A minibinder against 4-hydroxybenzoyl-CoA thioesterase

The binder covers a surface of 4-hydroxybenzoyl-CoA thioesterase from Eubacteriales where an exposed strand edge runs beside a largely hydrophobic helical patch, with loops bordering the two. All structures and outcomes here are computed rather than measured, with each mutation judged by how a predictive model rates the interface.

The target sequence is: MSEKIQYGIDPDEYVKNNPFMEYTNMKIEKISPECSEISMKITHGVTNLMGMVHGGMLYALADVVTGLTARADGKKYVTQSAHVNFIRNVSEGTVHAKGILVRRGRTITIVRSEVTDEKGNLLADVTVDMFCLGEK

The starting binder, 70 residues long, is: MTITKEDDADDPDLYEAIIRAYRRAIRELYERGELDNPYDDDEDVSFSMDVWYDPDDGKYYAEVSAEREH

Predicted complex (target, then binder):
């Protein structure tokens, strides 16, 4: 089974061009301009001394997945701002993040992320404002 | 009581700056006696975070807020 280019994004190339995703073993599950999905298997490098995933890492998942949804329209974006609510911790298994389009404007695209554990429990709720830099 | 901690980063270091700001907010709450342990698993404390880009200096900032309930 080959991985297909989705909305002009090759998942393998995307990960290779974003070393943070490789270092943390993030995997792209789905790309679309309405809802993208990634996952990350929990390893020691992303946990605190109690073995829980750092909140900063939960945000990182959200930033990556919302960026995928924004960029799936073929334009360039940077994160302008984000707000994170931290709901629950997790220590093992796989973390999942969805990037759900809220509004795609001329300059600002707003994408919400739900970061969950394997059972679907909400770990973080994130809203990201992406600033459009124009066409690819 | 609300504790707010701030750190900065350029684009390549955004995630590390976020992690640093988060850790500092947690540690300060612990050192002030607002948390029972220096980790982010206290059910009586709510955490949120704001991230923003400042175009004047070209850096990302993260501000972590923590509030003890009751």

The binder's second strand pairs with the target's edge, making backbone hydrogen bonds to target Q80, A82, V84 and F86. Its first helix lays Y15, I18, I19 and Y22 across the helical patch, and its loop residue Y39 rests against target N48, L49 and M50. Each design mutates the binder, building on the best design so far.

The first design combines D41→F and F47→I, and the calculation favors it. The loop aspartate only grazes target M50 and N89, whereas phenylalanine lies along target F86, I87, R88 and N89. On the binder's strand, isoleucine keeps both the backbone hydrogen bond and the contact with target F86. The added loop packing is the likelier source of the gain, although the two mutations are not separated. Both are carried forward.

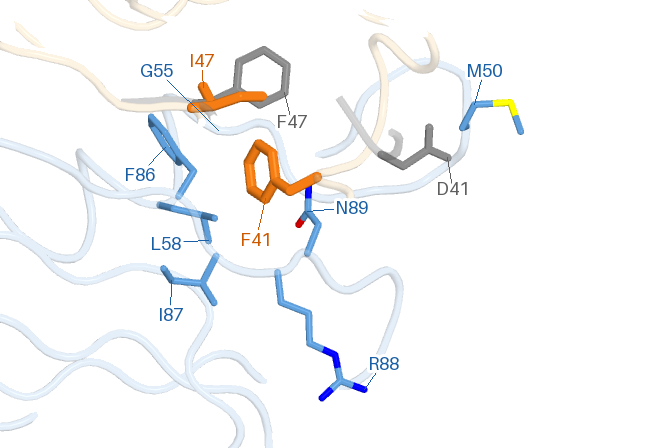
D41→F and F47→I near target F86, I87, R88 and N89, with old side chains gray, new ones orange and target residues blue. Each close-up shows one of several predicted models, with close polar atoms joined by dashes; some don't hold up in repeat predictions, and the text doesn't count them.

Y15→K with Y22→Q, both in the helix, is strongly disfavored. Lysine still reaches target F20 and A60 but gives up V64 and the hydrogen bond to D63. Glutamine bonds to the backbone of target G55 and loses the ring's contact with F86. Lost aromatic packing may be the cost, at either position or both.

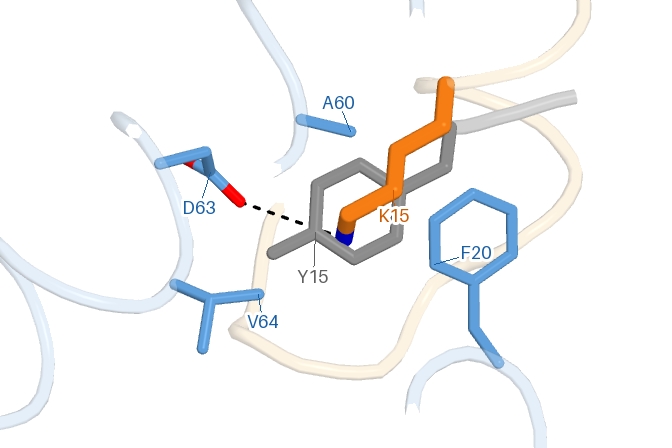
Y15→K beside target F20, A60, D63 and V64.

The calculation disfavors F41→G paired with W52→F. Glycine has no side chain to replace the ring along target F86 through N89, while either aromatic residue at binder position 52 merely brushes target Q80 and S81. That points to the emptied loop position as the probable cause.

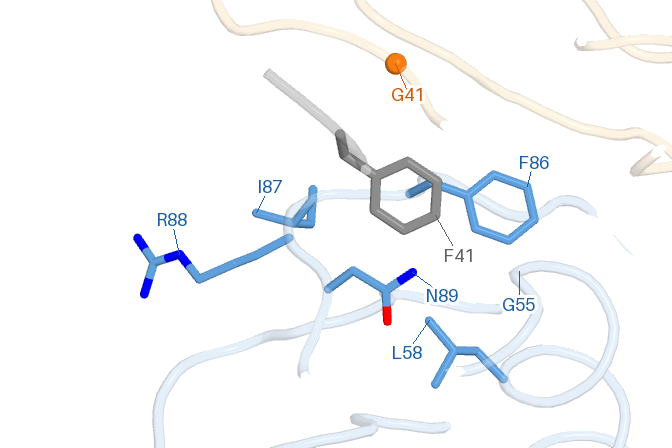
F41→G with target F86, I87, R88 and N89.

A design carrying Y15→E and M49→I is strongly disfavored. Glutamate keeps the tyrosine's neighbors but replaces a hydrogen bond to target D63 with a nearby like charge. On the strand, isoleucine holds target V84 and F86 but lacks methionine's reach to Y59. Binder V51 also loses target Y59, and binder F41 loses target I87, so the charge alone cannot be blamed.

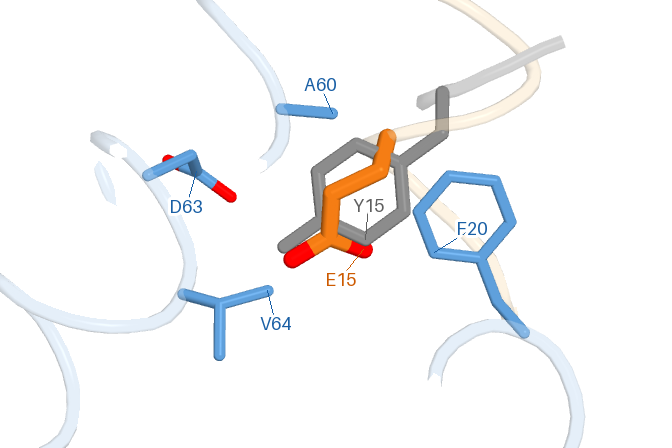
Y15→E among target F20, A60, D63 and V64.

V51→W, on its own, is heavily disfavored by the calculation. Valine sits against target Y59 while its backbone pairs with target A82. With tryptophan, the binder can no longer be placed reliably, presumably because the bulky indole cannot fit while the strands stay paired.

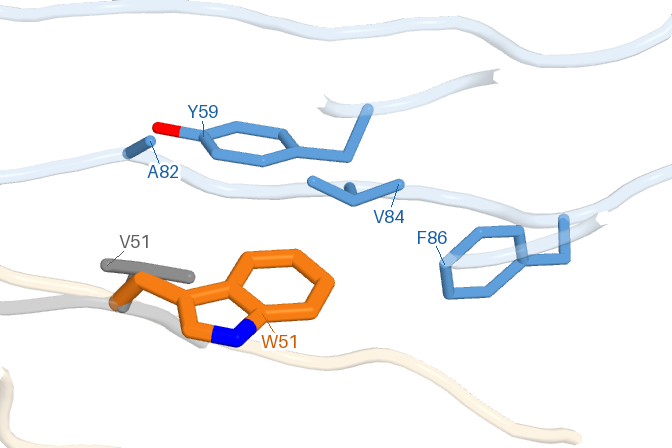
V51→W near target Y59, A82, V84 and F86.

With Y15→F, the calculation is essentially indifferent, and the mutation is not kept. Phenylalanine retains the contacts with target F20, A60, D63 and V64 and adds Y59, but cannot hydrogen bond to D63. The tyrosine's hydroxyl therefore seems dispensable.

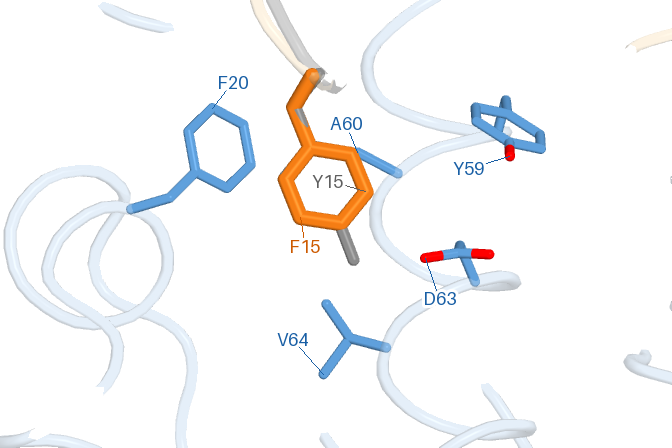
Y15→F with target F20, Y59, A60, D63 and V64.

Y15→D is favored and becomes part of the best design so far. Aspartate touches target F20, A60 and D63, but loses V64 and the hydrogen bond, and brings its negative charge close to D63. These contacts do not explain the gain. The result does suggest that the position needs no ring, and that the partner mutations mattered in the lysine and glutamate designs.

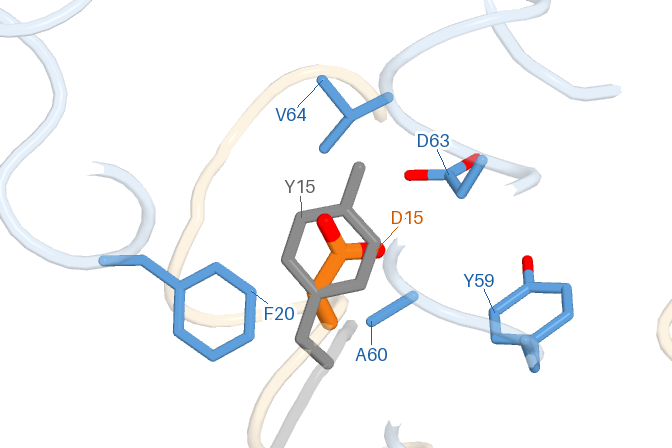
Y15→D with target F20, Y59, A60, D63 and V64.

Combining D15→L with F41→Y gives a design the calculation disfavors. Leucine removes the like charge and adds contact with target Y59. In the loop, phenylalanine at this stage touches target L58 and F86 through N89, whereas tyrosine keeps only F86. The extra hydroxyl may be hard to accommodate there, though losing the aspartate could also contribute.

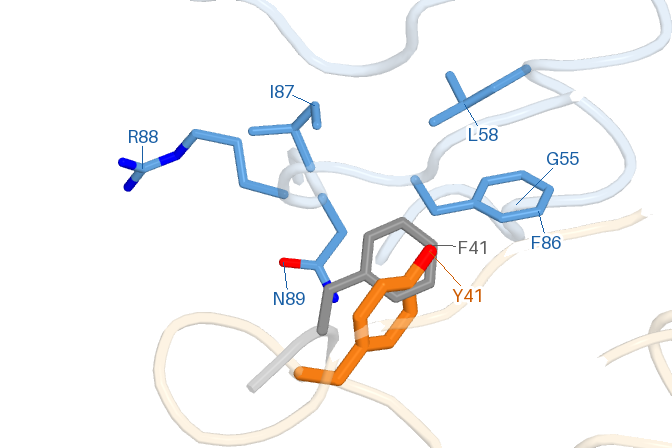
F41→Y beside target L58, F86, I87, R88 and N89.

P12→I together with V51→L is strongly disfavored. Beforehand, the loop proline touches target F20 and the valine meets target Y59; afterward, the modelled complex is too uncertain to read contacts from. Crowding at binder position 51 would agree with the tryptophan result, but removing a proline may also loosen its loop.

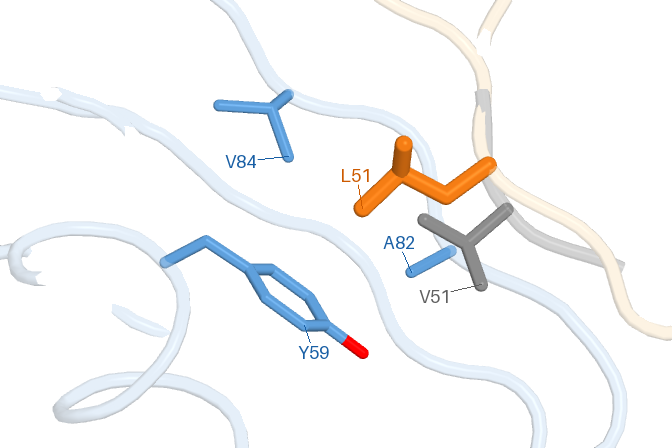
V51→L near target Y59, A82 and V84.

The single helix mutation I18→F is disfavored. Both side chains lean on target Y59, so the contacts offer no clear reason. The ring gains no new partner and may simply fit less comfortably than isoleucine.

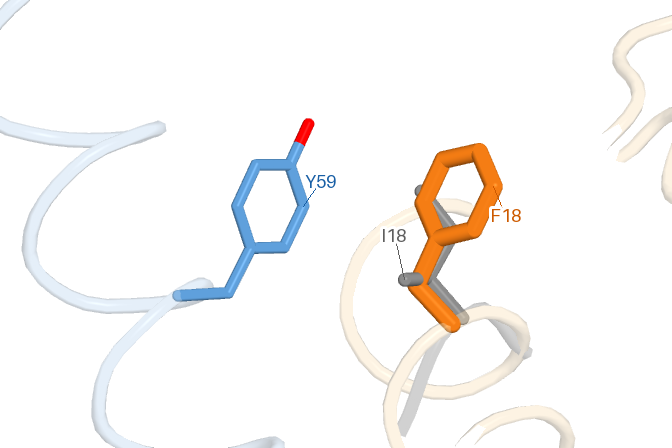
I18→F next to target Y59.

For D7→V with R23→G, the calculation comes out strongly in favor, and both are carried forward. Binder position 7, in a loop, makes no lasting target contact with either side chain. In the helix, arginine lies against target H54, which glycine scarcely reaches, and elsewhere binder Y39 gains a backbone hydrogen bond to target N89. Glycine usually destabilizes a helix, but removing the long arginine may let the binder's Y39 loop settle closer. Neither mutation can be credited separately.

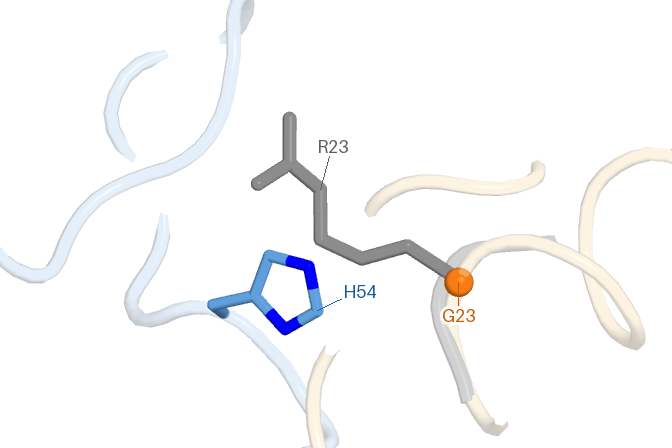
R23→G next to target H54.

I19→V with Y22→Q is strongly disfavored. In the best design so far, isoleucine spans target F20, H54, G56, M57 and A60; valine, one carbon smaller, keeps just G56 and M57. Glutamine bonds to the backbone of target G56 but surrenders the tyrosine's contacts with H54 and F86. Binder Y39 also loses its bond to target N89. Both designs containing Q22 fare badly, suggesting that a polar bond is a poor substitute for the ring, though neither tests it alone.

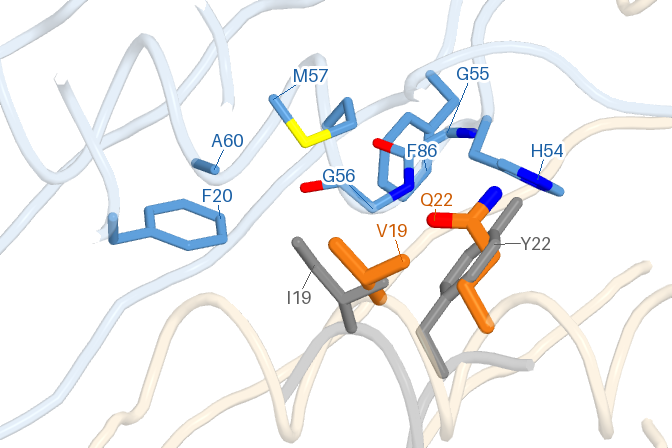
I19→V and Y22→Q among target F20, H54, G55, G56, M57, A60 and F86.

The calculation strongly disfavors I19→A combined with I47→M. Alanine makes no persistent contact with the helical patch, while methionine preserves the strand's pairing and contact with target F86. Hydrogen bonds from binder E16 to target Y23 and from binder Y39 to target N89 disappear too. The visible damage centers on position 19, as though its side chain helps seat the whole helix.

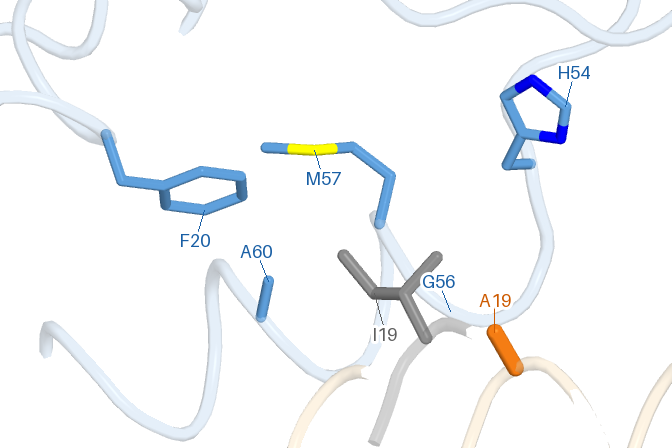
I19→A with target F20, H54, G56, M57 and A60.

Pairing R32→N with Y39→F is heavily disfavored. Binder position 32 has no stable target contact before or after. Phenylalanine keeps target N48 and M50 as neighbors, but loses L49 and the backbone hydrogen bonds to N48 and N89, and binder D15 and E16 shed contacts as well. The tyrosine probably helps position the loop, although an indirect effect of R32→N on the helix remains possible.

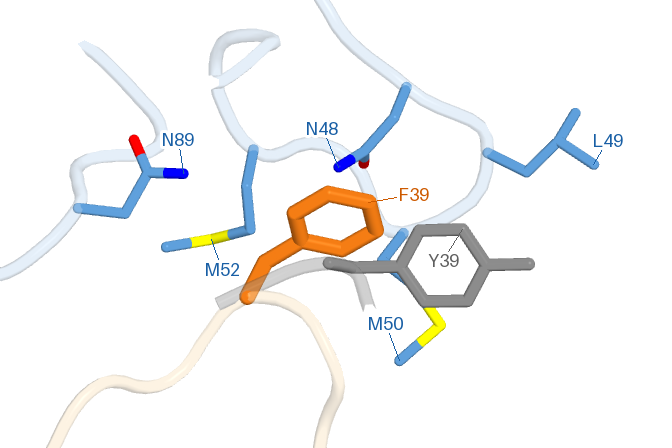
Y39→F beside target N48, L49, M50, M52 and N89.

I19→A, now accompanied by I47→F, is disfavored. Phenylalanine makes the same contacts with target F86 as isoleucine, alanine touches only target G56, and binder Y39 again loses its bond to target N89. The penalty is milder than with methionine at binder position 47, so that side chain appears to matter even though its partner is unchanged.

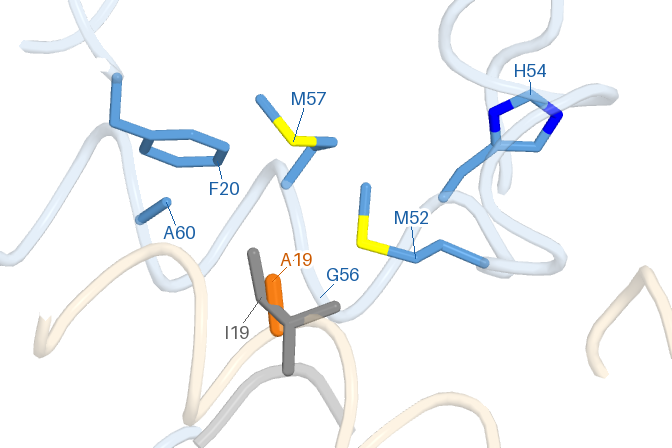
I19→A near target F20, M52, H54, G56, M57 and A60.

Made alone, I19→E is strongly disfavored by the calculation. Glutamate reaches target H54 and G56 but leaves the hydrophobic F20, M57 and A60, and the binder's hydrogen bonds to target Y23 and N89 are lost. This isolates position 19, where a carboxylate is probably costly to bury.

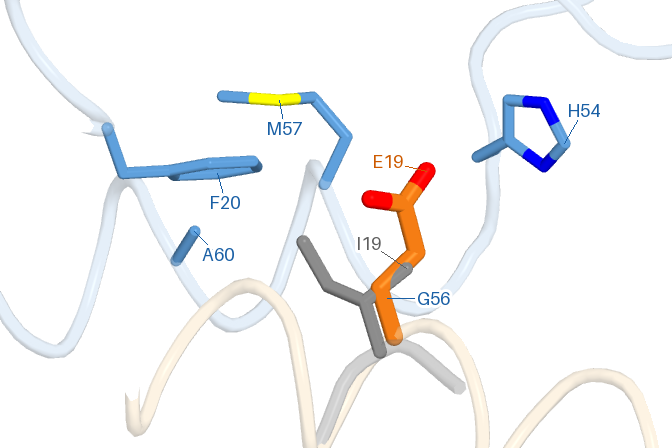
I19→E among target F20, H54, G56, M57 and A60.

The shorter acid, I19→D, is also strongly disfavored. It touches target G56 and bonds to the backbone of M57, but the isoleucine's other contacts go, along with the same bonds to target Y23 and N89. A new hydrogen bond apparently cannot repay the lost nonpolar packing.

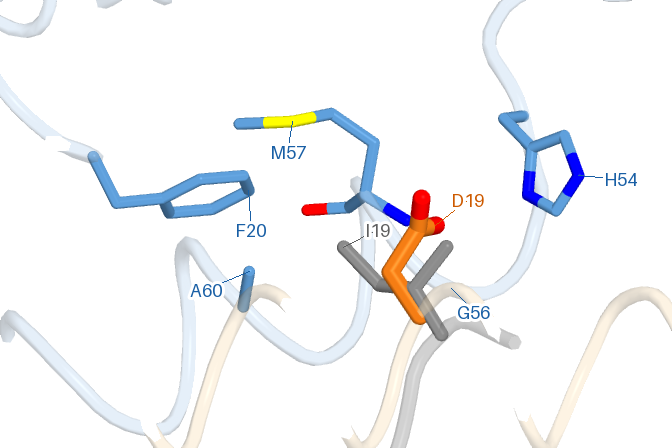
I19→D among target F20, H54, G56, M57 and A60.

D15→F with V51→S yields a strongly disfavored design. Phenylalanine adds contacts with target Y59 and V64, while serine keeps the backbone bond to target A82 but loses Y59. Binder I19 slips from target M57 and A60, and binder E16 loses its bond to target Y23. The earlier single mutations already place phenylalanine below aspartate at position 15, and a small polar residue at 51 plausibly adds to the cost.

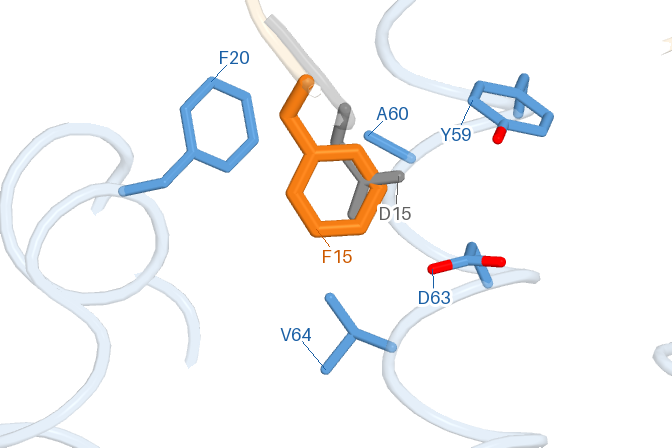
D15→F with target F20, Y59, A60, D63 and V64.

The best design overall carries D7→V, Y15→D, R23→G, D41→F and F47→I. The calculation strongly favors it over the start and predicts its interface with confidence.

Its sequence is: MTITKEVDADDPDLDEAIIRAYGRAIRELYERGELDNPYDFDEDVSISMDVWYDPDDGKYYAEVSAEREH

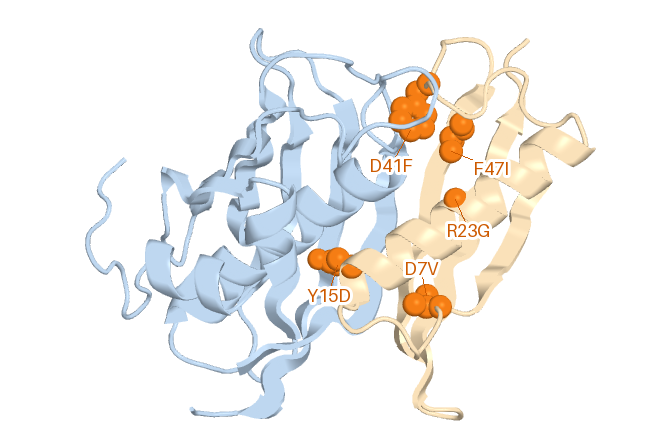
The whole final complex, with the target pale blue, the binder pale orange and side chains that differ from the start as orange spheres.

Against this target, the predictions favor a binder that pairs a strand with the edge from target Q80 to F86 and covers the neighboring surface with well-sized nonpolar side chains. On the binder's strand, that means a hydrophobic residue at 47, methionine's reach at 49 and a compact valine at 51, the latter two meeting target Y59. On its helix, they favor isoleucine at 18 and especially 19, and probably tyrosine at 22. Aspartate is preferred to a ring at 15, for reasons the contacts leave open, and glycine at 23 is favored in company with valine at 7. In the binder's loop, Y39 and F41 appear to hold the target loops around N48 and N89. The clearest things to avoid are an acid at 19 and a bulky ring at 18 or 51; paired mutations also argue against shrinking 19, making 51 polar, or replacing the aromatic residues at 22, 39 and 41.